The nanobody in this study covers a stretch of β-strands on a type 1 fimbrial protein from Morganellaceae, a surface that offers both backbone for hydrogen bonding and hydrophobic side chains to pack against. All structures and binding outcomes here come from computation, not measurement.

Target sequence: MKDFTIKLIDCPVDTTVAVRFGGTRDASDRDILAIDQVSGGATNVGIALFEKDAVSQIKLYDDSQDVQITGTEINLDYVARYKATDAATPGPANGSAVYSIQYK

Starting nanobody: QVQLVESGGGLVQAGGSLRLSCTASGYTFSDYNSAWYRQAPGKERELVAAIYNDGSTNYADSVKGRFTISRDNTKNTVSLQMDSLKPEDTAVYYCNAARITLDRWSADDFWGQGTQVTVSS

Predicted starting complex, target first:
């Protein structure tokens, strides 16, 4: 489980934002990220993304929960967890995501 | 050094077309999301269109059916074809690329300087 933050600067005051995450989908669970495929890497595991509460899953290509911006800068906090898709094996399990910001 | 350079902005009559282009350097283009945002004076910033690394796209409702985002990984370019332009499309358009690397758990995002699009009635 790992926290991460997207910092927004120069934000319009009193606007609402959400994040849409994308990336390479896990072969067995299309809602989560595939890990990088490297020699000796972990198998049967992907990376699931969550809201700050670490419980509410954010599916790839769906919007996150709305966040109200009250200043010109804000941190958007999220959580990443490994998720076994079958009997997982140990090894390197790095990955990445892409994203865009929905200004509402 | 990362650079995003927009081109193709200008003045056009309502109903006309423009094609914006953004050329990227200094990063692995295909590993990032590419997007166009816009902002007019006195208005909120808006995501216009995004194209994800798997080729899927997302458009603002206000531009669906009129604008088309595309990317060319061999030329490191993202383009926005804007047809049936309206005065409401007048804004500065910004090219953006964004990625999170989950081994460092940090976001990278890159912005161009923007290009003005003005649609006269």
């Amino acid at each position: 489980m790992k926290d991460f933050t997207i910092k927004l600067i120069d934000c319009p005051v009193d606007t609402t934002v959400a994040v849409r995450f994308g990336g390479t989908r896990d072969a067995s669970d299309r809602d989560i990220l595939a890990i990088d495929q490297v020699s000796g890497g972990a198998t049967n595991v992907g990376i699931a993304l969550f809201e700050k509460d670490a419980v509410s899953q954010i599916k790839l290509y769906d919007d996150s929960q709305d966040v109200q911006i009250t200043g010109t800068e804000i941190n958007l906090d999220y959580v990443a967890r490994y998720k076994a898709t079958d009997a997982a094996t140990p090894g390197p399990a790095n990955g990445s995501a892409v994203y865009s910001i929905q200004y509402k | 050094q990362v650079q995003l350079v927009e081109s193709g902005g200008g003045l056009v009559q309502a109903g006309g077309s423009l094609r914006l282009s953004c050329t990227a350097s200094g990063y692995t283009f295909s590993d990032y999301n590419s997007a166009w945002y816009r902002q007019a004076p006195g208005k909120e910033r808006e995501l216009v269109a995004a194209i994800y690394n798997d080729g899927s796209t997302n458009y603002a409702d206000s531009v669906k059916g009129r604008f088309t985002i595309s990317r060319d990984n061999t030329k490191n370019t993202v383009s926005l074809q804007m047809d049936s332009l309206k005065p409401e499309d007048t804004a500065v358009y910004y090219c953006n690329a964004a990625r999170i690397t989950l081994d460092r758990w940090s976001a990278d995002d890159f912005w161009g300087q923007g290009t003005q699009v003005t649609v006269s009635s």

Residues are numbered sequentially along each chain, not by an antibody scheme. Initially, the binder's CDR3 loop lies along the target's Gly95 to Tyr99, while CDR2 meets target Arg20, Tyr61 and Val98. Every change is in the binder, and each mutant is built from and compared with the best design so far.

## Mutant 1: Position 109

Aspartate 109, which grazes target Tyr99, changes to asparagine. The predicted effect is neutral, and the starting design stays.

Asn109 skims target Leu8 and Tyr99. Binder Asp108 gains a hydrogen bond while binder Arg45 loses two. The charge at this peripheral position seems to matter little.

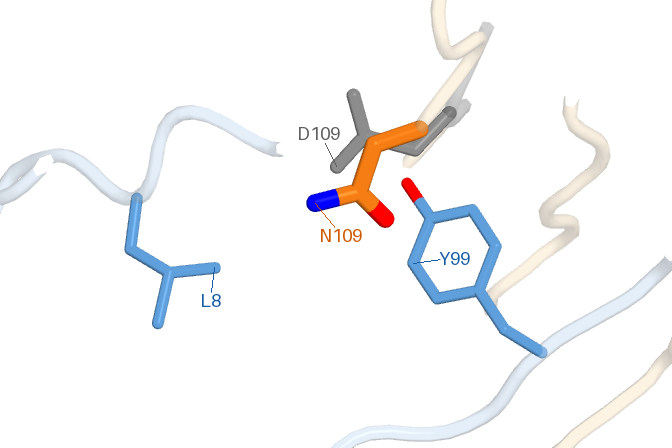
Aspartate 109 to asparagine near target Leu8 and Tyr99, with the old side chain gray, the new one orange and the target's residues blue. Dashes in these pictures mark polar contacts in a single prediction; the description keeps to bonds found in a majority of the models.

## Mutant 2: CDR1 and CDR3

Aspartate 109 to asparagine returns, with asparagine 33 to leucine and leucine 102 to phenylalanine. Asn33 touches target Val98 and hydrogen-bonds to the Tyr99 backbone; Leu102 rests against target Ile47, Gly95 and Ser96. This is a better predicted binder, and all three changes carry forward.

Binder Leu33 trades the hydrogen bond for packing across target Val98 to Ser100. Phe102 keeps a backbone bond to target Gly95 and reaches Phe4, Leu33, Leu49 and Ala80. Filling that hydrophobic pocket plausibly helps, though neither new hydrophobic residue is tested alone.

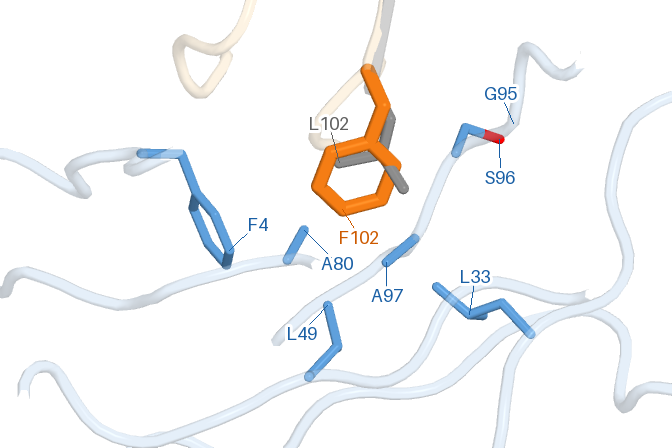
Leucine 102 to phenylalanine among target Phe4, Leu33, Leu49 and Ala80.

## Mutant 3: Positions 56, 98, 100 and 102

This mutant takes serine 56 to glycine, alanine 98 to proline, isoleucine 100 to glutamine and phenylalanine 102 to tyrosine. Ser56 brushes target Tyr61, Ala98 meets target Tyr99, Ile100 nestles against target Phe4, Ile6, Phe21 and Tyr99, and Phe102 occupies the pocket. By the model, it is far less likely to bind.

No reliable binding pose emerges. Polar groups in hydrophobic sites could be responsible, as could proline's constraint on the backbone.

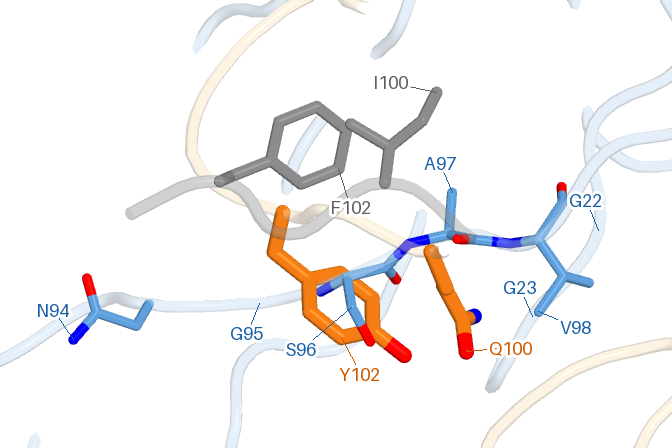
Phenylalanine 102 to tyrosine and isoleucine 100 to glutamine, laid onto the earlier pose near target Asn94 to Val98.

## Mutant 4: Positions 53, 100 and 102

Asparagine 53, beside target Val98, changes to phenylalanine. At the two hydrophobic CDR3 contacts, isoleucine 100 goes to serine and phenylalanine 102 to leucine. The mutant is far inferior by the score.

The model cannot place it confidently. Since the starting design docks with Leu102, suspicion falls more on small, polar Ser100 or bulky Phe53.

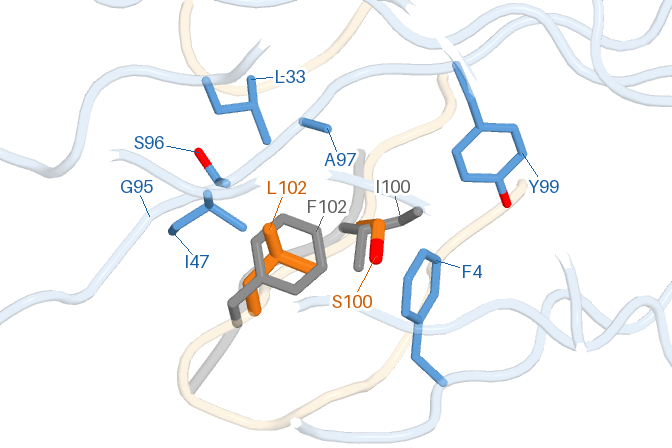
Phenylalanine 102 to leucine and isoleucine 100 to serine near target Phe4, Ile47 and Tyr99.

## Mutant 5: Position 98

Alanine 98, which lies against target Tyr99, changes to tyrosine. The predicted effect is strongly negative.

This one change leaves no trustworthy pose. There is probably too little room beside the target's ring for a large side chain.

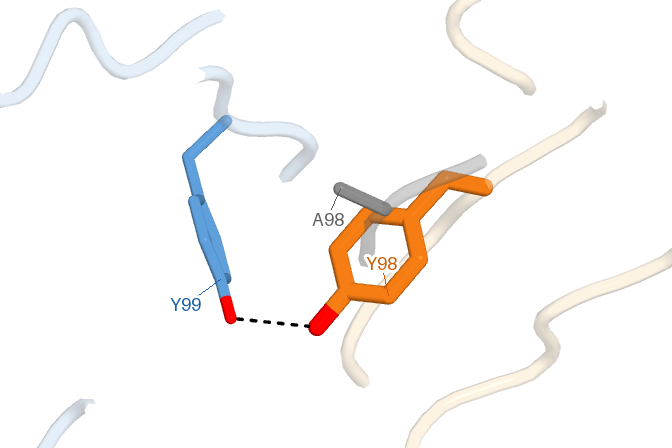
Alanine 98 to tyrosine beside target Tyr99.

## Mutant 6: Mostly CDR2

The changes are alanine 50 to valine, asparagine 53 to leucine, aspartate 54 to glycine and threonine 101 to aspartate. Asn53 contacts target Val98 and Asp54 hydrogen-bonds to target Tyr61, while the other two only skim the surface. The modelled interaction is about the same, so nothing is kept.

Leu53 still meets target Val98, but Gly54 makes no lasting contact. The lost hydrogen bond may be dispensable, or offset by another change.

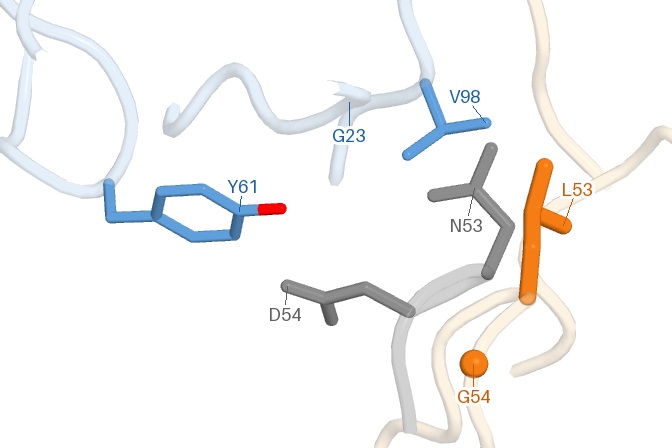
Asparagine 53 to leucine and aspartate 54 to glycine near target Tyr61 and Val98.

## Mutant 7: All three loops

Here leucine 33 goes to phenylalanine, tyrosine 52 to arginine, aspartate 103 to isoleucine and tryptophan 105 to phenylalanine. On the target, Leu33 covers Val98 to Ser100, Asp103 touches Asn94, and Trp105 meets Lys2 and Ala80. Tyr52 spans target Arg20, Gly22, Tyr61 and Val98 and hydrogen-bonds to Ser100. The result is a much poorer predicted binder.

Its pose is uncertain. One possible cause is that Arg52 replaces a well-packed ring with a positive charge near target Arg20.

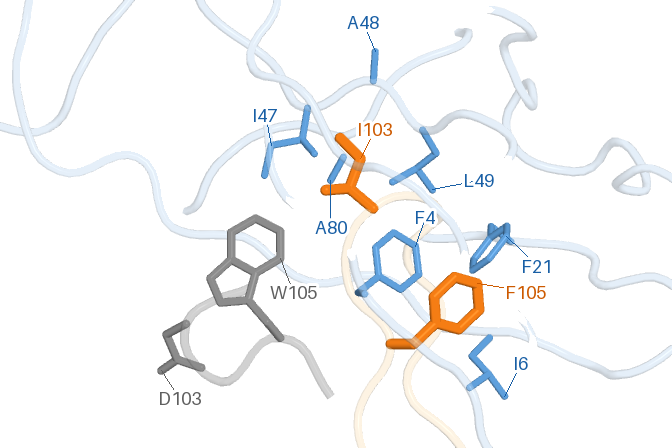
Tryptophan 105 to phenylalanine and aspartate 103 to isoleucine, laid onto the earlier pose near target Phe4, Ile47 and Ala80.

## Mutant 8: Around target Tyr99

Three residues that touch target Tyr99 change: leucine 33 to isoleucine, alanine 98 to lysine and alanine 107 to leucine. The modelled interaction gets much weaker.

All three still reach Tyr99, but the binder's framework loses packing against target Ile101 and Tyr103. Extra bulk may shift the nanobody, consistent with the earlier tyrosine at position 98.

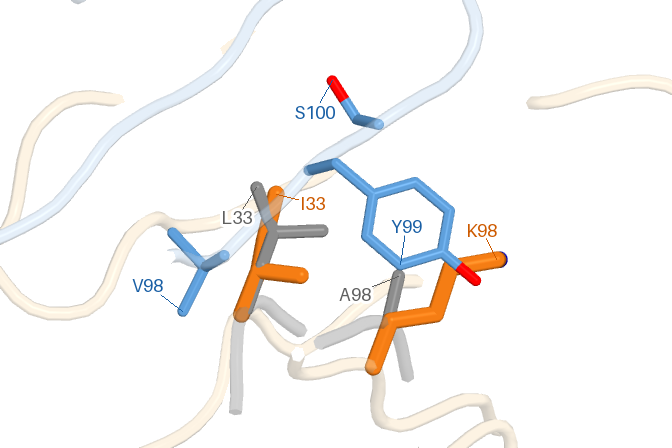
Leucine 33 to isoleucine and alanine 98 to lysine against target Val98, Tyr99 and Ser100.

## Mutant 9: CDR2 and position 108

This mutant combines tyrosine 52 to asparagine, aspartate 54 to serine, serine 56 to alanine and aspartate 108 to asparagine. The first three sit around target Tyr61, and Asp108 makes a backbone hydrogen bond with target Tyr99. It is inferior by the score.

Asn108 preserves that bond, but Ser54 and Ala56 lack steady contacts, and Asn52 only hydrogen-bonds to target Tyr61. Losing the broad packing of the binder's tyrosine is the likeliest cost.

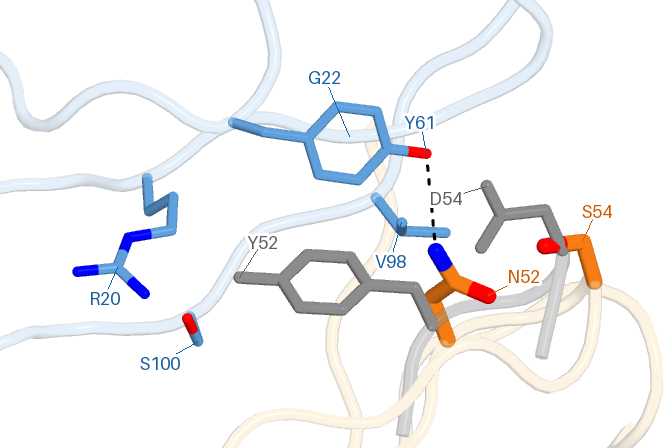
Tyrosine 52 to asparagine and aspartate 54 to serine near target Arg20, Tyr61 and Val98.

## Mutant 10: Positions 33, 102 and 108

Leucine 33 goes to phenylalanine, phenylalanine 102 to asparagine and aspartate 108 to valine. Phe102 fills the pocket, and the other two contact target Tyr99. The model finds binding far less likely.

Phe33 and Val108 retain their positions' contacts. Asn102 gives up the hydrophobic pocket and hydrogen-bonds to target Asp36, while CDR2 loses three hydrogen bonds. One new polar contact seems a poor exchange for a buried ring.

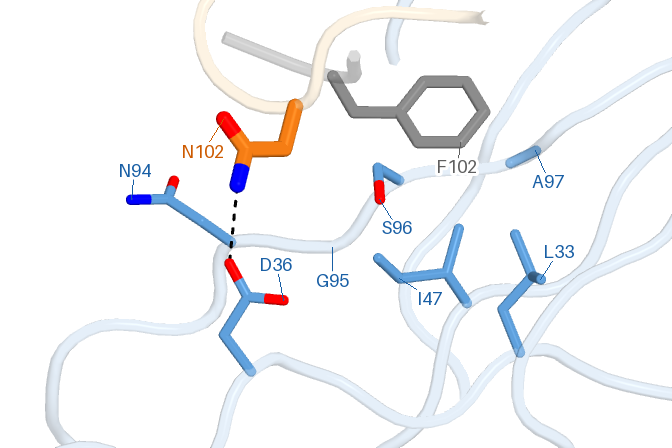
Phenylalanine 102 to asparagine near target Asp36, Asn94 and Gly95.

## Mutant 11: Position 31

Aspartate 31, at the fringe of target Val98, changes to leucine. Predicted binding is essentially unchanged, and the change is not kept.

Leu31 stays just as peripheral, so it probably has little hydrophobic surface to bury.

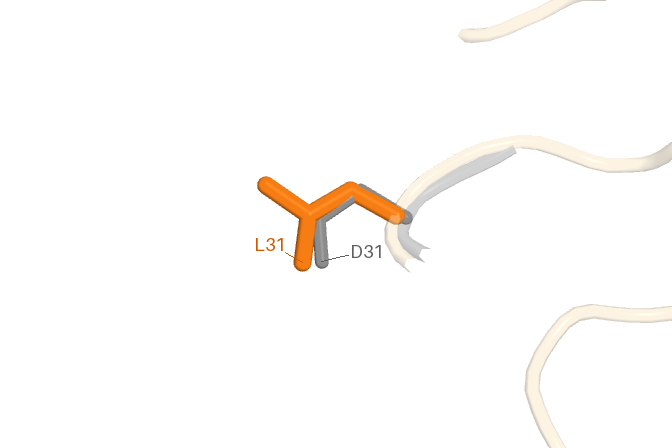
Aspartate 31 to leucine, with no target residue close enough to draw.

## Mutant 12: Mostly CDR3

The changes are serine 56 to aspartate, phenylalanine 102 to methionine, tryptophan 105 to tyrosine and asparagine 109 to tyrosine. Ser56 and Asn109 are marginal contacts, Phe102 sits in the pocket, and Trp105 touches target Lys2 and Ala80. This is a poorer predicted binder.

Tyr105 meets target Lys2 and Phe4, and Tyr109 reaches target Leu8. Met102 packs against only target Ile47 and Gly95, suggesting that a flexible chain fills the pocket less well than phenylalanine.

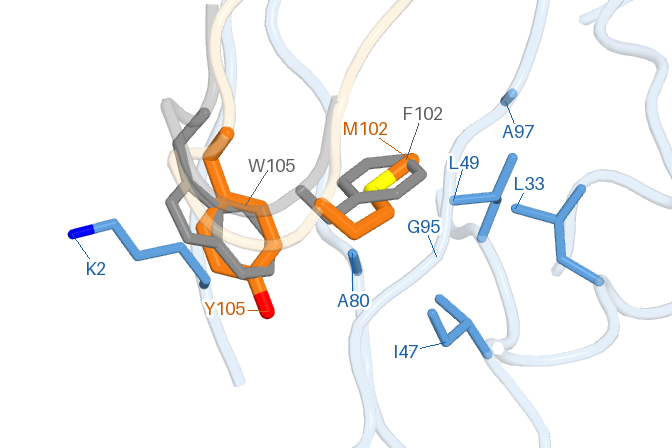
Phenylalanine 102 to methionine and tryptophan 105 to tyrosine near target Lys2, Ile47 and Gly95.

## Mutant 13: Position 101

Threonine 101, in light contact with target Gly95 and Ser96, changes to serine. The predicted effect is positive, making this the best design so far.

Ser101 touches the same residues just as lightly, and binder Arg99 loses its packing on target Val98. The contacts do not explain the gain.

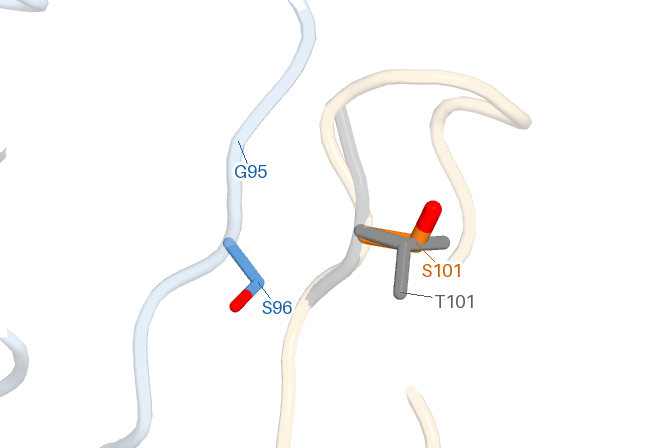
Threonine 101 to serine beside target Gly95 and Ser96.

## Mutant 14: CDR1 and three CDR3 positions

Aspartate 31 to leucine reappears, with isoleucine 100 to phenylalanine, aspartate 103 to lysine and tryptophan 105 to phenylalanine. Asp31 is peripheral; the others touch the target's Phe4 patch, Asn94 and Lys2, respectively. The modelled interaction gets stronger, and all four changes carry forward.

Phe100 packs against target Phe4 and Tyr99, keeping the backbone bond to Ala97. Phe105 meets target Lys2 and Phe4, and Lys103 stays by target Asn94. Clustering aromatic rings around Phe4 may help, but no single change can be credited.

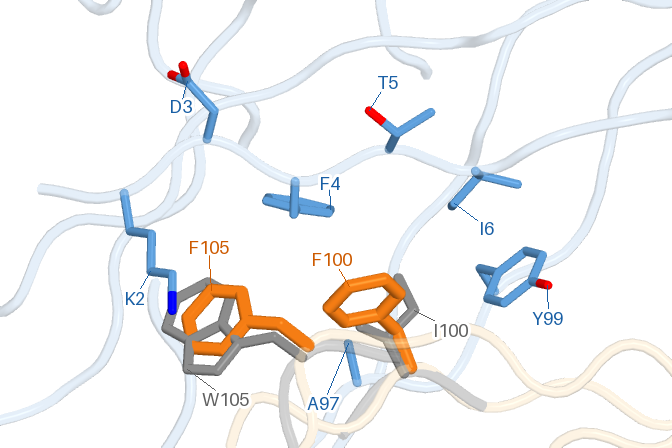
Isoleucine 100 to phenylalanine and tryptophan 105 to phenylalanine near target Lys2, Phe4 and Tyr99.

## Mutant 15: Positions 52, 53 and 100

This mutant takes tyrosine 52 to isoleucine, asparagine 53 to methionine and phenylalanine 100 to leucine. The first two contact target Val98, and Phe100 meets target Phe4 and Tyr99. It is less likely to bind, by the model.

Met53 and Leu100 remain packed, but Ile52 loses target Arg20, Gly22 and the hydrogen bond to Ser100. That points again to the binder's tyrosine, without isolating it.

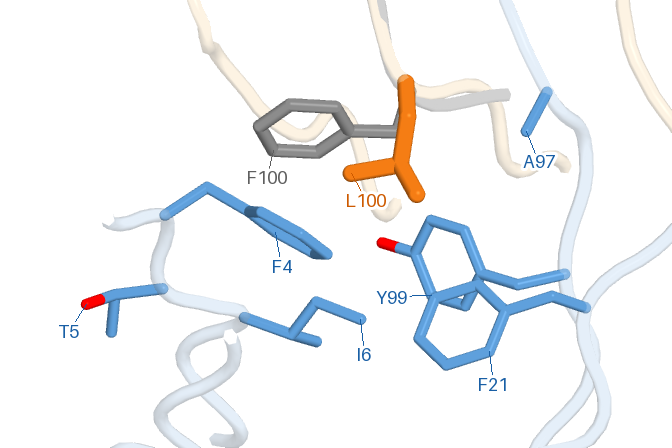
Phenylalanine 100 to leucine among target Phe4, Phe21, Ala97 and Tyr99.

## Mutant 16: Positions 31, 32, 102 and 109

Leucine 31 goes to lysine, tyrosine 32 to glutamate, phenylalanine 102 to methionine and asparagine 109 to lysine. Apart from Phe102 in its pocket, these only graze target Val98 or Tyr99. The predicted effect is strongly negative.

No dependable pose is found. Methionine may again underfill the pocket, and the three new charges could also contribute.

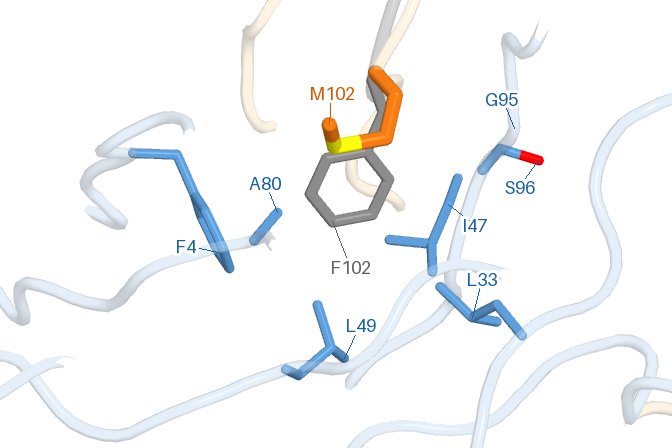
Phenylalanine 102 to methionine near target Phe4, Leu33, Ile47 and Leu49.

## What this target wants

The best design overall is mutant 14, a far better predicted binder than the start, with a confidently modelled interface. It carries Leu31, Leu33, Phe100, Ser101, Phe102, Lys103, Phe105 and Asn109.

Final sequence: QVQLVESGGGLVQAGGSLRLSCTASGYTFSLYLSAWYRQAPGKERELVAAIYNDGSTNYADSVKGRFTISRDNTKNTVSLQMDSLKPEDTAVYYCNAARFSFKRFSADNFWGQGTQVTVSS

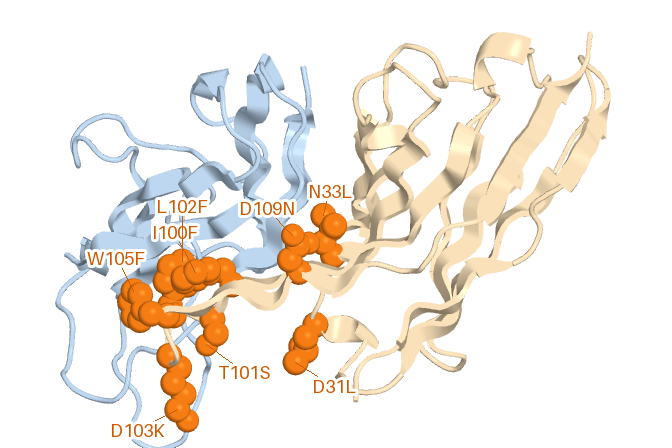
The final complex, with the target pale blue, the binder pale orange and side chains that differ from the start as orange spheres.

The predictions favor a CDR3 that forms backbone hydrogen bonds with target Gly95 and Ala97 while burying hydrophobic side chains. That means phenylalanine at binder position 102 for the pocket, and a large nonpolar residue at 100 against target Phe4 and Tyr99. They also favor keeping Tyr52, with its ring and hydroxyl both engaged, a small alanine at 98, and serine over threonine at 101. The binder's Leu33 and Phe105 fit well, though neither is tested alone.

The tested changes at peripheral positions 31 and 109 make little predicted difference by themselves. The model argues against bulk at 98 and, on the evidence of combined changes, against polar side chains at 100 or 102 and replacing Tyr52.